Refining a nanobody against a STAS/SEC14 domain-containing protein

A tryptophan on a helix is the landmark of this binding site, which also takes in charged helical residues and a loop bearing a tyrosine and a proline. The target is a STAS/SEC14 domain-containing protein from Sphingomonadaceae, or possibly one domain of it. Every structure described here, and every gain, loss or tie, is a computational estimate rather than a measurement.

Target sequence: MPDCHYALTFRPDLRLMDVAWHRHFTVNDVAAYARACWTEFDRHGFYPGYLLRMDMSRSAIQPQNALAMFRTHFAGFPQARRIAIVTASALARLQVQREMTQSYLQIFDRADTAFAWLTQDVAAVA

Starting nanobody, numbered sequentially along the chain: QVQLVESGGGLVQAGGSLRLSCAASGFTFSSRTMWWYRQAPGKEREWVAAIRRNGGNTWYADSVKGRFTISRDNAKNTVYLQMNSLKPEDTAVYYCNVRAETPSGIYRPYWGQGTQVTVSA

Predicted complex (target, then binder):
């Protein structure tokens, strides 16, 4: 329990994949995290056009060998409609901007503003 | 070795129908969700349809909903895409896709070679 490097939650009611990173990742940590993402995405019946929140506010910037493994393991991962990154760190912001160039990605200082932006188009209860 | 081989593409007039097949080998087919994607000239590959491992759930992109039907035959290790009411906009190379673990435990997407569908006005 105390050595978990991430939290991963799926909200099918919102089509939201909600991720928090707690530490930097080793190469083996990335492999385990990627396996969880791919398998849980499928298990919860997700498909392209979902919402993604990645809360990096509690993690350090990632080392270069971990970044290479993220690129390898997430190649072809189903495309989100929106990606919200949560971090107040200037260094983390620069790392994200270098590694993630999707036009539908935005970076926020706080998790609640990220959530509001992600869910802005969720249809009102009919 | 994971292999996916698409077939059934061709030239068809608008309003026509085609049925694509994808023969799969090298993994436990009945345990995996199967996916169809397509790529039109000059565009990014886009998702079309998916079918859950037991055929109980199917999902479709909005652009094809009501016109395309995905199905599978687990005894034949084959996934199908029935395409009805075809439009020129459906012109693309169609790809079958599966996500599976390598023997070393790495979870990765695998793609077939694709089959060309051309819809003339």
């Amino acid at each position: 329990m105390p050595d978990c490097h991430y939290a991963l939650t799926f909200r099918p009611d919102l089509r939201l994949m909600d991720v928090a990173w707690h530490r930097h990742f080793t190469v083996n940590d990335v492999a385990a995290y990627a396996r969880a993402c791919w398998t849980e995405f499928d298990r919860h019946g997700f498909y392209p056009g979902y919402l993604l929140r990645m809360d990096m506010s509690r993690s350090a910037i990632q080392p270069q060998n971990a970044l290479a493994m993220f690129r390898t393991h997430f190649a072809g991962f189903p495309q989100a409609r929106r990606i919200a990154i949560v971090t107040a760190s200037a260094l983390a912001r620069l790392q994200v901007q270098r590694e993630m160039t999707q036009s539908y990605l935005q970076i926020f200082d706080r998790a609640d503003t990220a959530f509001a932006w992600l869910t802005q188009d969720v249809a009102a209860v009919a | 070795q994971v292999q996916l081989v698409e077939s059934g593409g061709g030239l068809v007039q608008a309003g026509g129908s085609l049925r694509l097949s994808c023969a799969a080998s090298g993994f436990t087919f009945s345990s995996r969700t199967m996916w169809w994607y397509r790529q039109a000239p000059g565009k990014e590959r886009e998702w079309v349809a998916a079918i859950r491992r037991n055929g109980g759930n199917t999902w479709y992109a909005d652009s094809v909903k009501g016109r395309f039907t995905i199905s599978r035959d687990n005894a034949k290790n084959t996934v199908y895409l029935q395409m009805n009411s075809l439009k020129p906009e459906d012109t693309a190379v169609y790809y079958c896709n599966v996500r599976a673990e390598t023997p070393s435990g790495i979870y990765r997407p695998y793609w077939g070679q694709g089959t060309q569908v051309t819809v003339s006005a």

In the starting model, the target's tryptophan, W38, meets R99, Y107 and P109 of the nanobody's CDR3. The target's Y47 and P48 lie against the nanobody's W35 and W47, while the nanobody's T33 hydrogen-bonds to target D42. Each step makes one or more replacements in the parent sequence, the best design so far, and is judged against it.

In the first step, the R108G variant is predicted to keep the affinity of the parent sequence. This CDR3 arginine only grazes target T72, and glycine makes no lasting contact. Elsewhere, nanobody R53 gains a salt bridge to target D42, while nanobody I106 leaves target H73. The arginine appears dispensable, but with no advantage the parent stays.

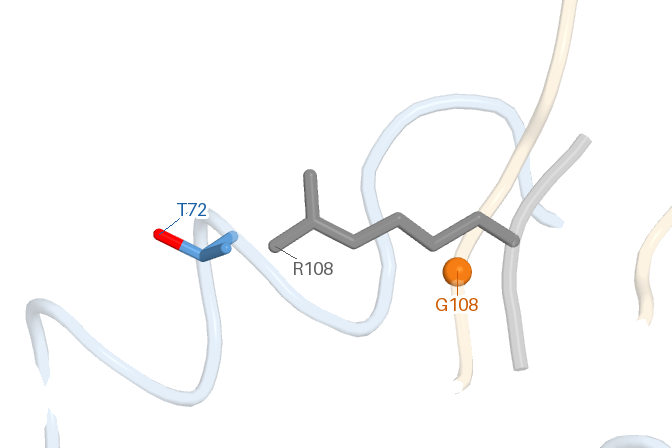
R108G near target T72, with the old side chain in gray, the new one in orange and target residues in blue, as in all the close-ups. Dashes in these pictures mark polar contacts in a single prediction; the description keeps to bonds found in a majority of the models.

I106A is probably indistinguishable from the parent sequence in affinity. The CDR3 isoleucine rests on target H73, which the shorter alanine hardly reaches. That contact seems to contribute little, and the replacement is not kept.

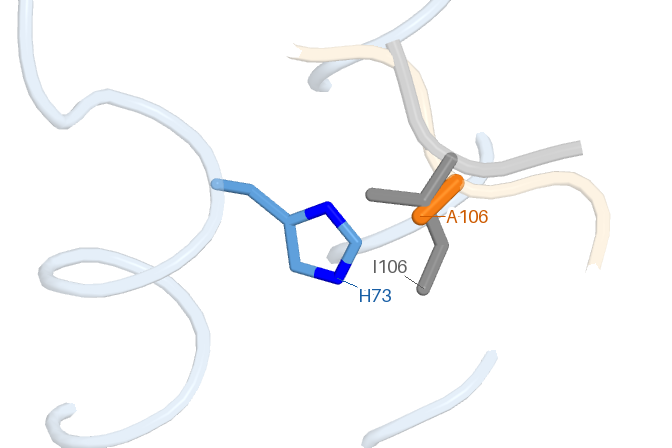
I106A beside target H73.

Predicted binding by the Y107V variant trails that of the parent sequence. The CDR3 tyrosine lies against target W38 and T39, and with valine the complex can no longer be modelled reliably. A short, branched side chain presumably cannot cover the helix as a broad ring does.

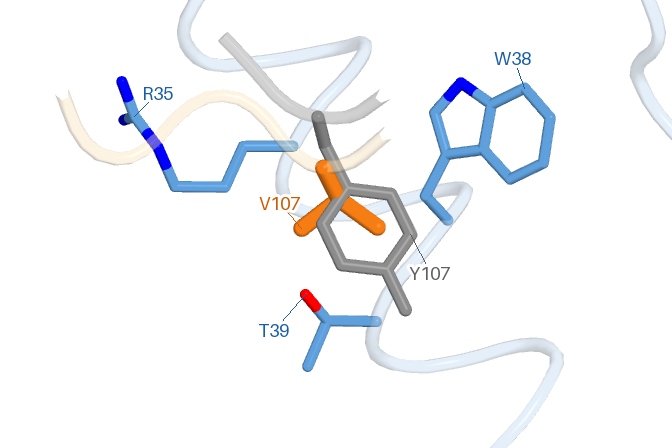
Y107V with target R35, W38 and T39.

For R52I+G105R+P109G, the computed verdict on binding is unfavorable. R52 in CDR2 only brushes target R43, and G105 in CDR3 only brushes target R35, but P109 sits against target W38. The variant has no dependable binding geometry. Trading a rigid proline for flexible glycine could loosen CDR3, although the blame cannot be divided among the three replacements.

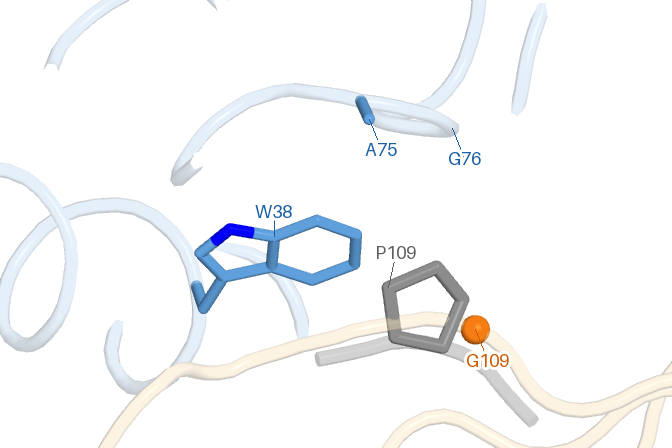
P109G with target W38, A75 and G76.

The expected effect of Y107T on affinity is detrimental. The tyrosine's contacts with target W38 and T39 again give way to an uncertain model. Threonine offers a hydroxyl on a valine-sized frame, so the two results together suggest that the ring's size and reach are what matter.

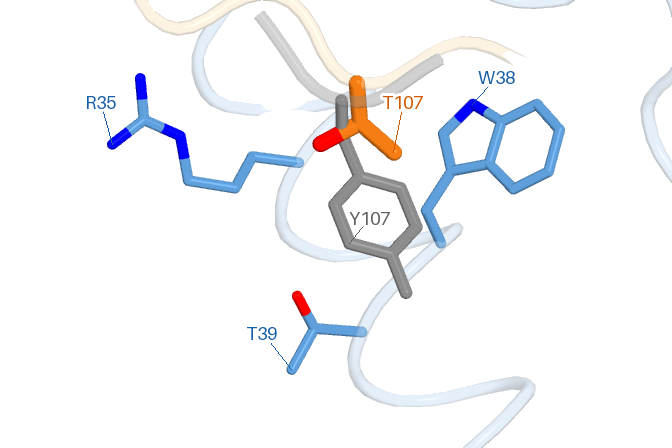
Y107T with target R35, W38 and T39.

With W35V, modelled binding worsens. This CDR1 tryptophan presses on target Y47 and P48, and the valine variant finds no convincing placement. Aromatic rings pair well with tyrosine and proline, and valine probably leaves too much of that surface uncovered.

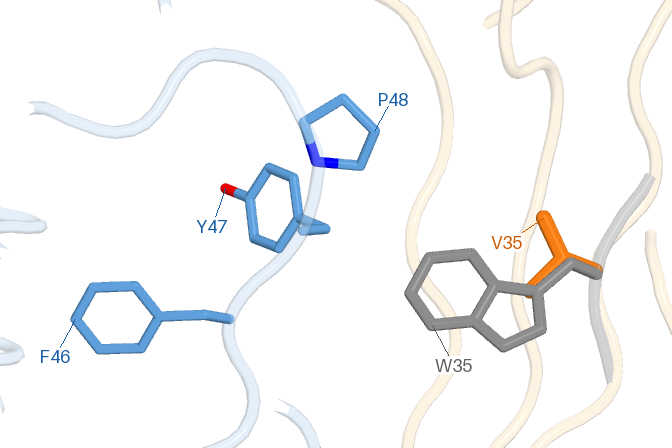
W35V, laid onto the parent's pose, with target F46, Y47 and P48.

The R99W variant is predicted to lose affinity for the target. The arginine lies between target W38 and P78, apparently good company for an aromatic ring, yet tryptophan yields no trustworthy complex. A rigid double ring may not fit where a flexible chain does.

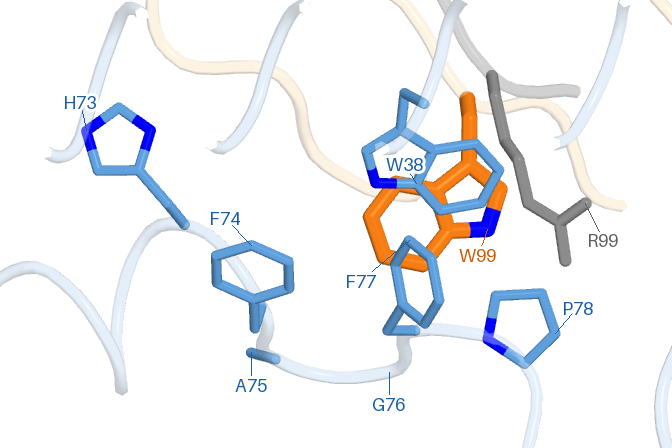
R99W with target W38 and the stretch from H73 to P78.

E101I probably binds about as tightly as the parent sequence. The CDR3 glutamate lies along target R35 and forms a salt bridge with it, whereas isoleucine makes only glancing contact. Salt bridges exposed to water often add little net energy, which may explain the tie. The parent sequence is still the starting design.

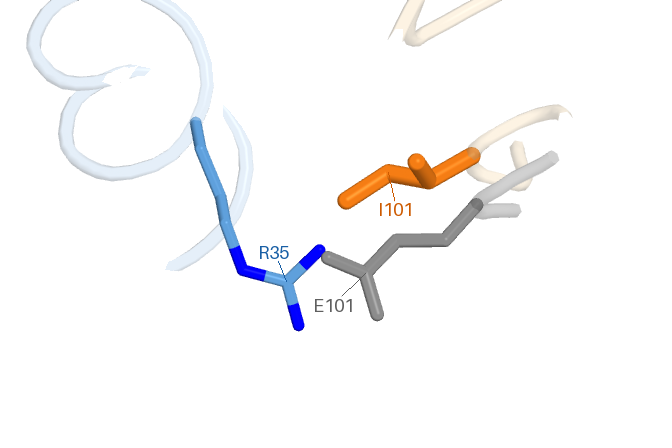
E101I beside target R35.

Predicted binding by the W59N+A100L+R108G variant far surpasses that of the parent sequence. In CDR2, W59 touches target G45 and Y47, while asparagine touches only Y47. The nanobody's R52 now settles against G45, hydrogen-bonds to its backbone and forms a salt bridge with target D42. In CDR3, position 100 has no stable target contact before or after, and G108 just skims target W38. The smaller residue at 59 may make room for R52, though this step alone cannot assign credit. The variant becomes the parent sequence.

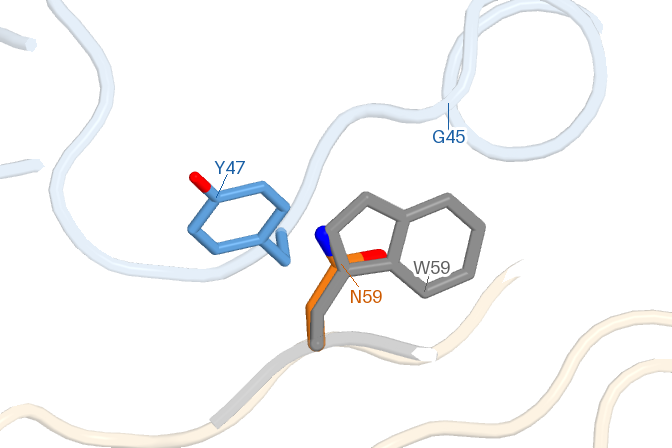
W59N with target G45 and Y47.

For N59Y, the computed verdict is strongly unfavorable. Tyrosine still touches target Y47, but nanobody R52 loses its hydrogen bonds to the backbone of target G45 and F46 and bonds to the D42 backbone instead. The likely cost of the larger residue is thus the displacement of its neighbor.

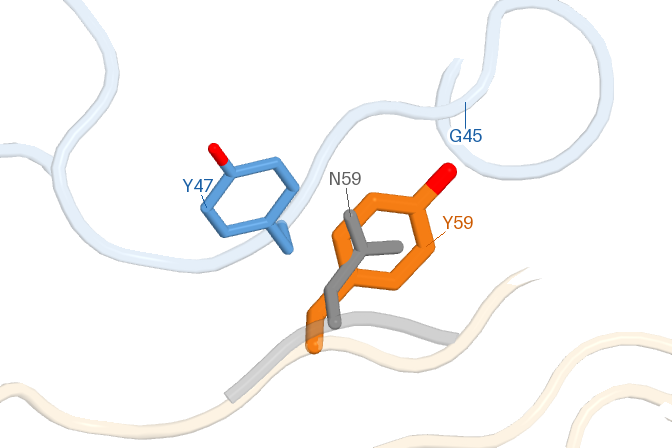
N59Y with target G45 and Y47.

The expected effect of T102D on affinity is beneficial. Neither threonine nor aspartate at this CDR3 position makes a persistent contact with the target, so the contacts do not explain the gain. An effect on loop shape or overall charge is possible. T102D joins the parent sequence.

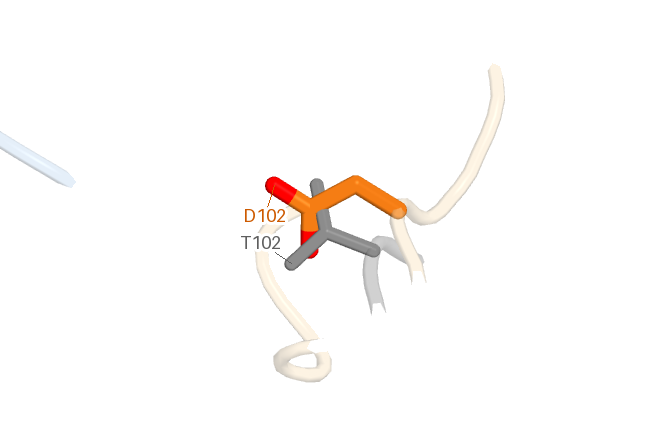
T102D, with no target residue close enough to be drawn.

With G105Y, modelled binding worsens sharply. The glycine lies just within reach of target H73, and tyrosine finds no stable partner. Other CDR3 contacts also disappear: R99 leaves target P78, I106 leaves target T72, and E101 loses its salt bridge to target R35. Glycine permits backbone angles that other residues resist, so the replacement plausibly reshapes the loop.

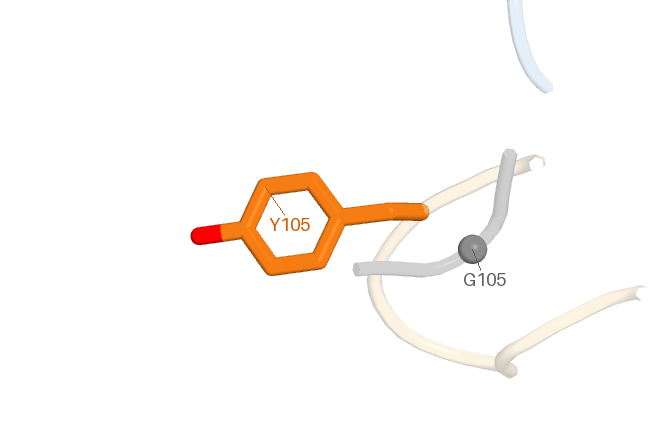
G105Y, with no target residue near enough to appear.

The T33A+I106V+G108P variant is predicted to lose much of its affinity. In the parent, T33 in CDR1 hydrogen-bonds to target D42, I106 rests on target T72 and H73, and G108 grazes target W38 and A75. The variant cannot be placed with confidence. Alanine has no hydroxyl to offer D42, and proline constrains the backbone, but no single replacement can be held responsible.

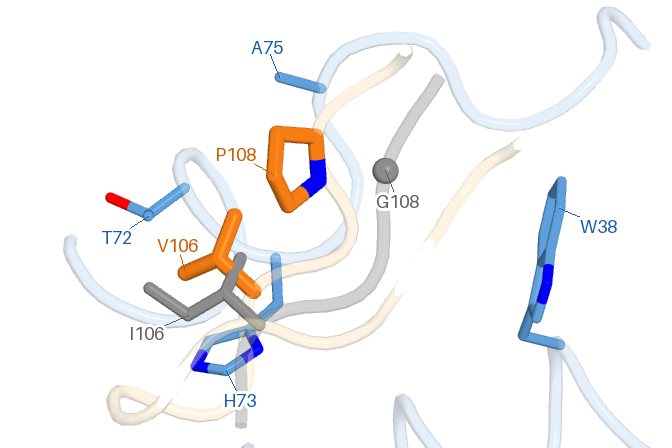
I106V and G108P with target W38, T72, H73 and A75.

R52Y is probably on a par with the parent sequence in affinity. Tyrosine gives up the salt bridge to target D42 and lies against that residue instead, while retaining the contact with target G45 and the hydrogen bonds to the G45 and F46 backbone. Nanobody N59 also gains a hydrogen bond to the G45 backbone. Reaching this loop seems to matter more than carrying a positive charge. The parent keeps its arginine.

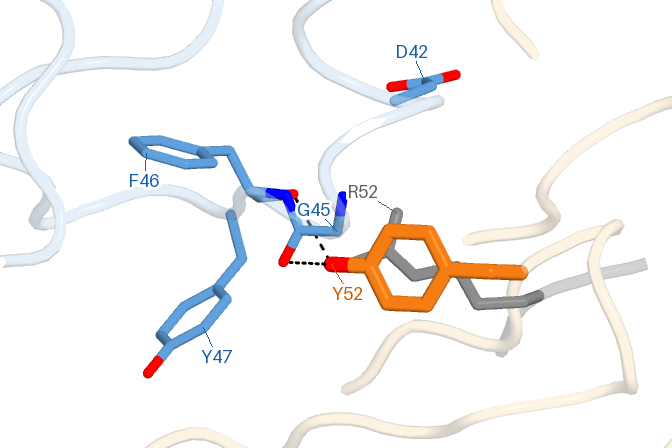
R52Y with target D42, G45, F46 and Y47.

Predicted binding by the R52K+G105T+Y107I variant falls far behind that of the parent sequence. No credible complex emerges to replace the one in which R52 grips target D42, G45 and F46, G105 sits near target H73, and Y107 covers target W38 and T39. Lysine keeps the charge but has fewer hydrogen-bonding options than arginine. The other two replacements affect positions already seen to be sensitive, so any of the three could contribute.

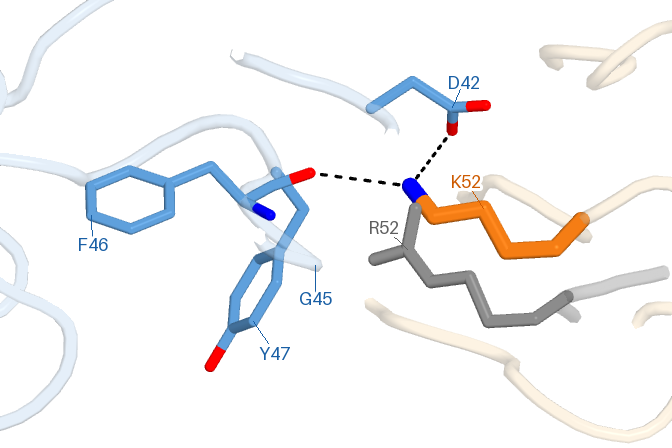
R52K with target D42, G45, F46 and Y47.

For N59W, which restores the starting residue, the computed verdict is strongly unfavorable. Tryptophan regains target G45 alongside Y47, but nanobody R52 loses its contact and backbone hydrogen bond with G45 and its salt bridge to target D42, turning to the backbone of target R43. This reversal isolates position 59 and supports a major role for W59N in the earlier gain. Like tyrosine, tryptophan appears to crowd out a more useful neighbor.

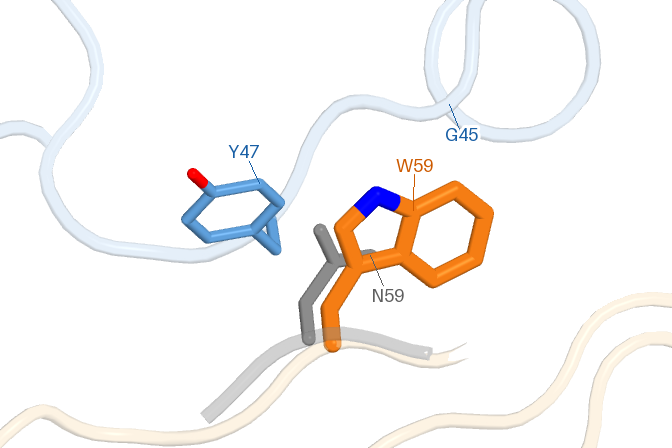
N59W with target G45 and Y47.

The expected effect of R99N on affinity is beneficial. Asparagine stays against target W38 and gives up the arginine's contact with target P78, so no new contact accounts for the gain. Taken with R99W, the result suggests that a compact side chain fits best here, and it may also help to remove a charge from among nonpolar rings. R99N is carried forward.

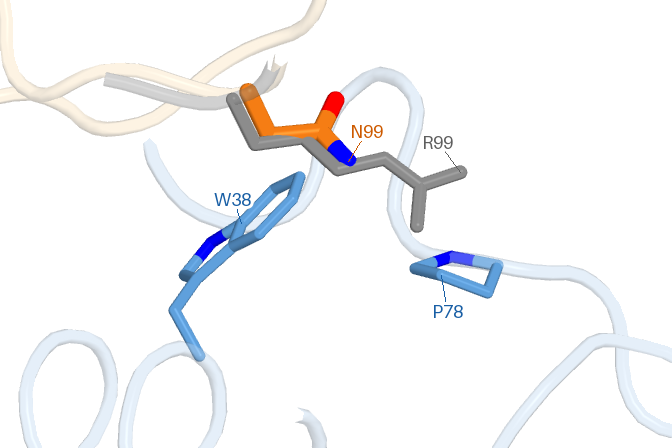
R99N with target W38 and P78.

The best design overall carries W59N+R99N+A100L+T102D+R108G. It is predicted to bind far better than the starting nanobody, and its interface is modelled with confidence.

Final sequence: QVQLVESGGGLVQAGGSLRLSCAASGFTFSSRTMWWYRQAPGKEREWVAAIRRNGGNTNYADSVKGRFTISRDNAKNTVYLQMNSLKPEDTAVYYCNVNLEDPSGIYGPYWGQGTQVTVSA

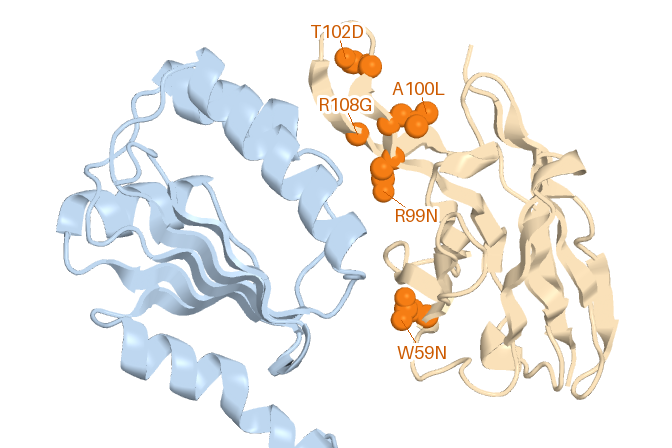
The whole final complex, with the target in pale blue, the nanobody in pale orange and side chains that differ from the start as orange spheres.

Against this target, the predictions favor large aromatic side chains in two places: nanobody Y107 over the helix bearing target R35, W38 and T39, and nanobody W35, accompanied by framework W47, against target Y47 and P48. Small branched residues at 35 or 107 are best avoided. Nanobody position 52 needs a long side chain able to hydrogen-bond to the backbone of target G45 and F46, and either arginine or tyrosine serves. At nanobody positions 59 and 99, the predictions favor compact, polar asparagine and disfavor bulky rings.

Within CDR3, they also favor glycine at 105 and aspartate at 102, apparently for indirect reasons, while the side chains at 101, 106 and 108 look more forgiving. The nanobody's T33 and P109 remain in contact with the target and are prudent to keep, although neither is tested alone, and the contribution of L100 is unknown. Above all, the predictions warn against bulk that touches the target at the expense of a neighbor's hydrogen bonds.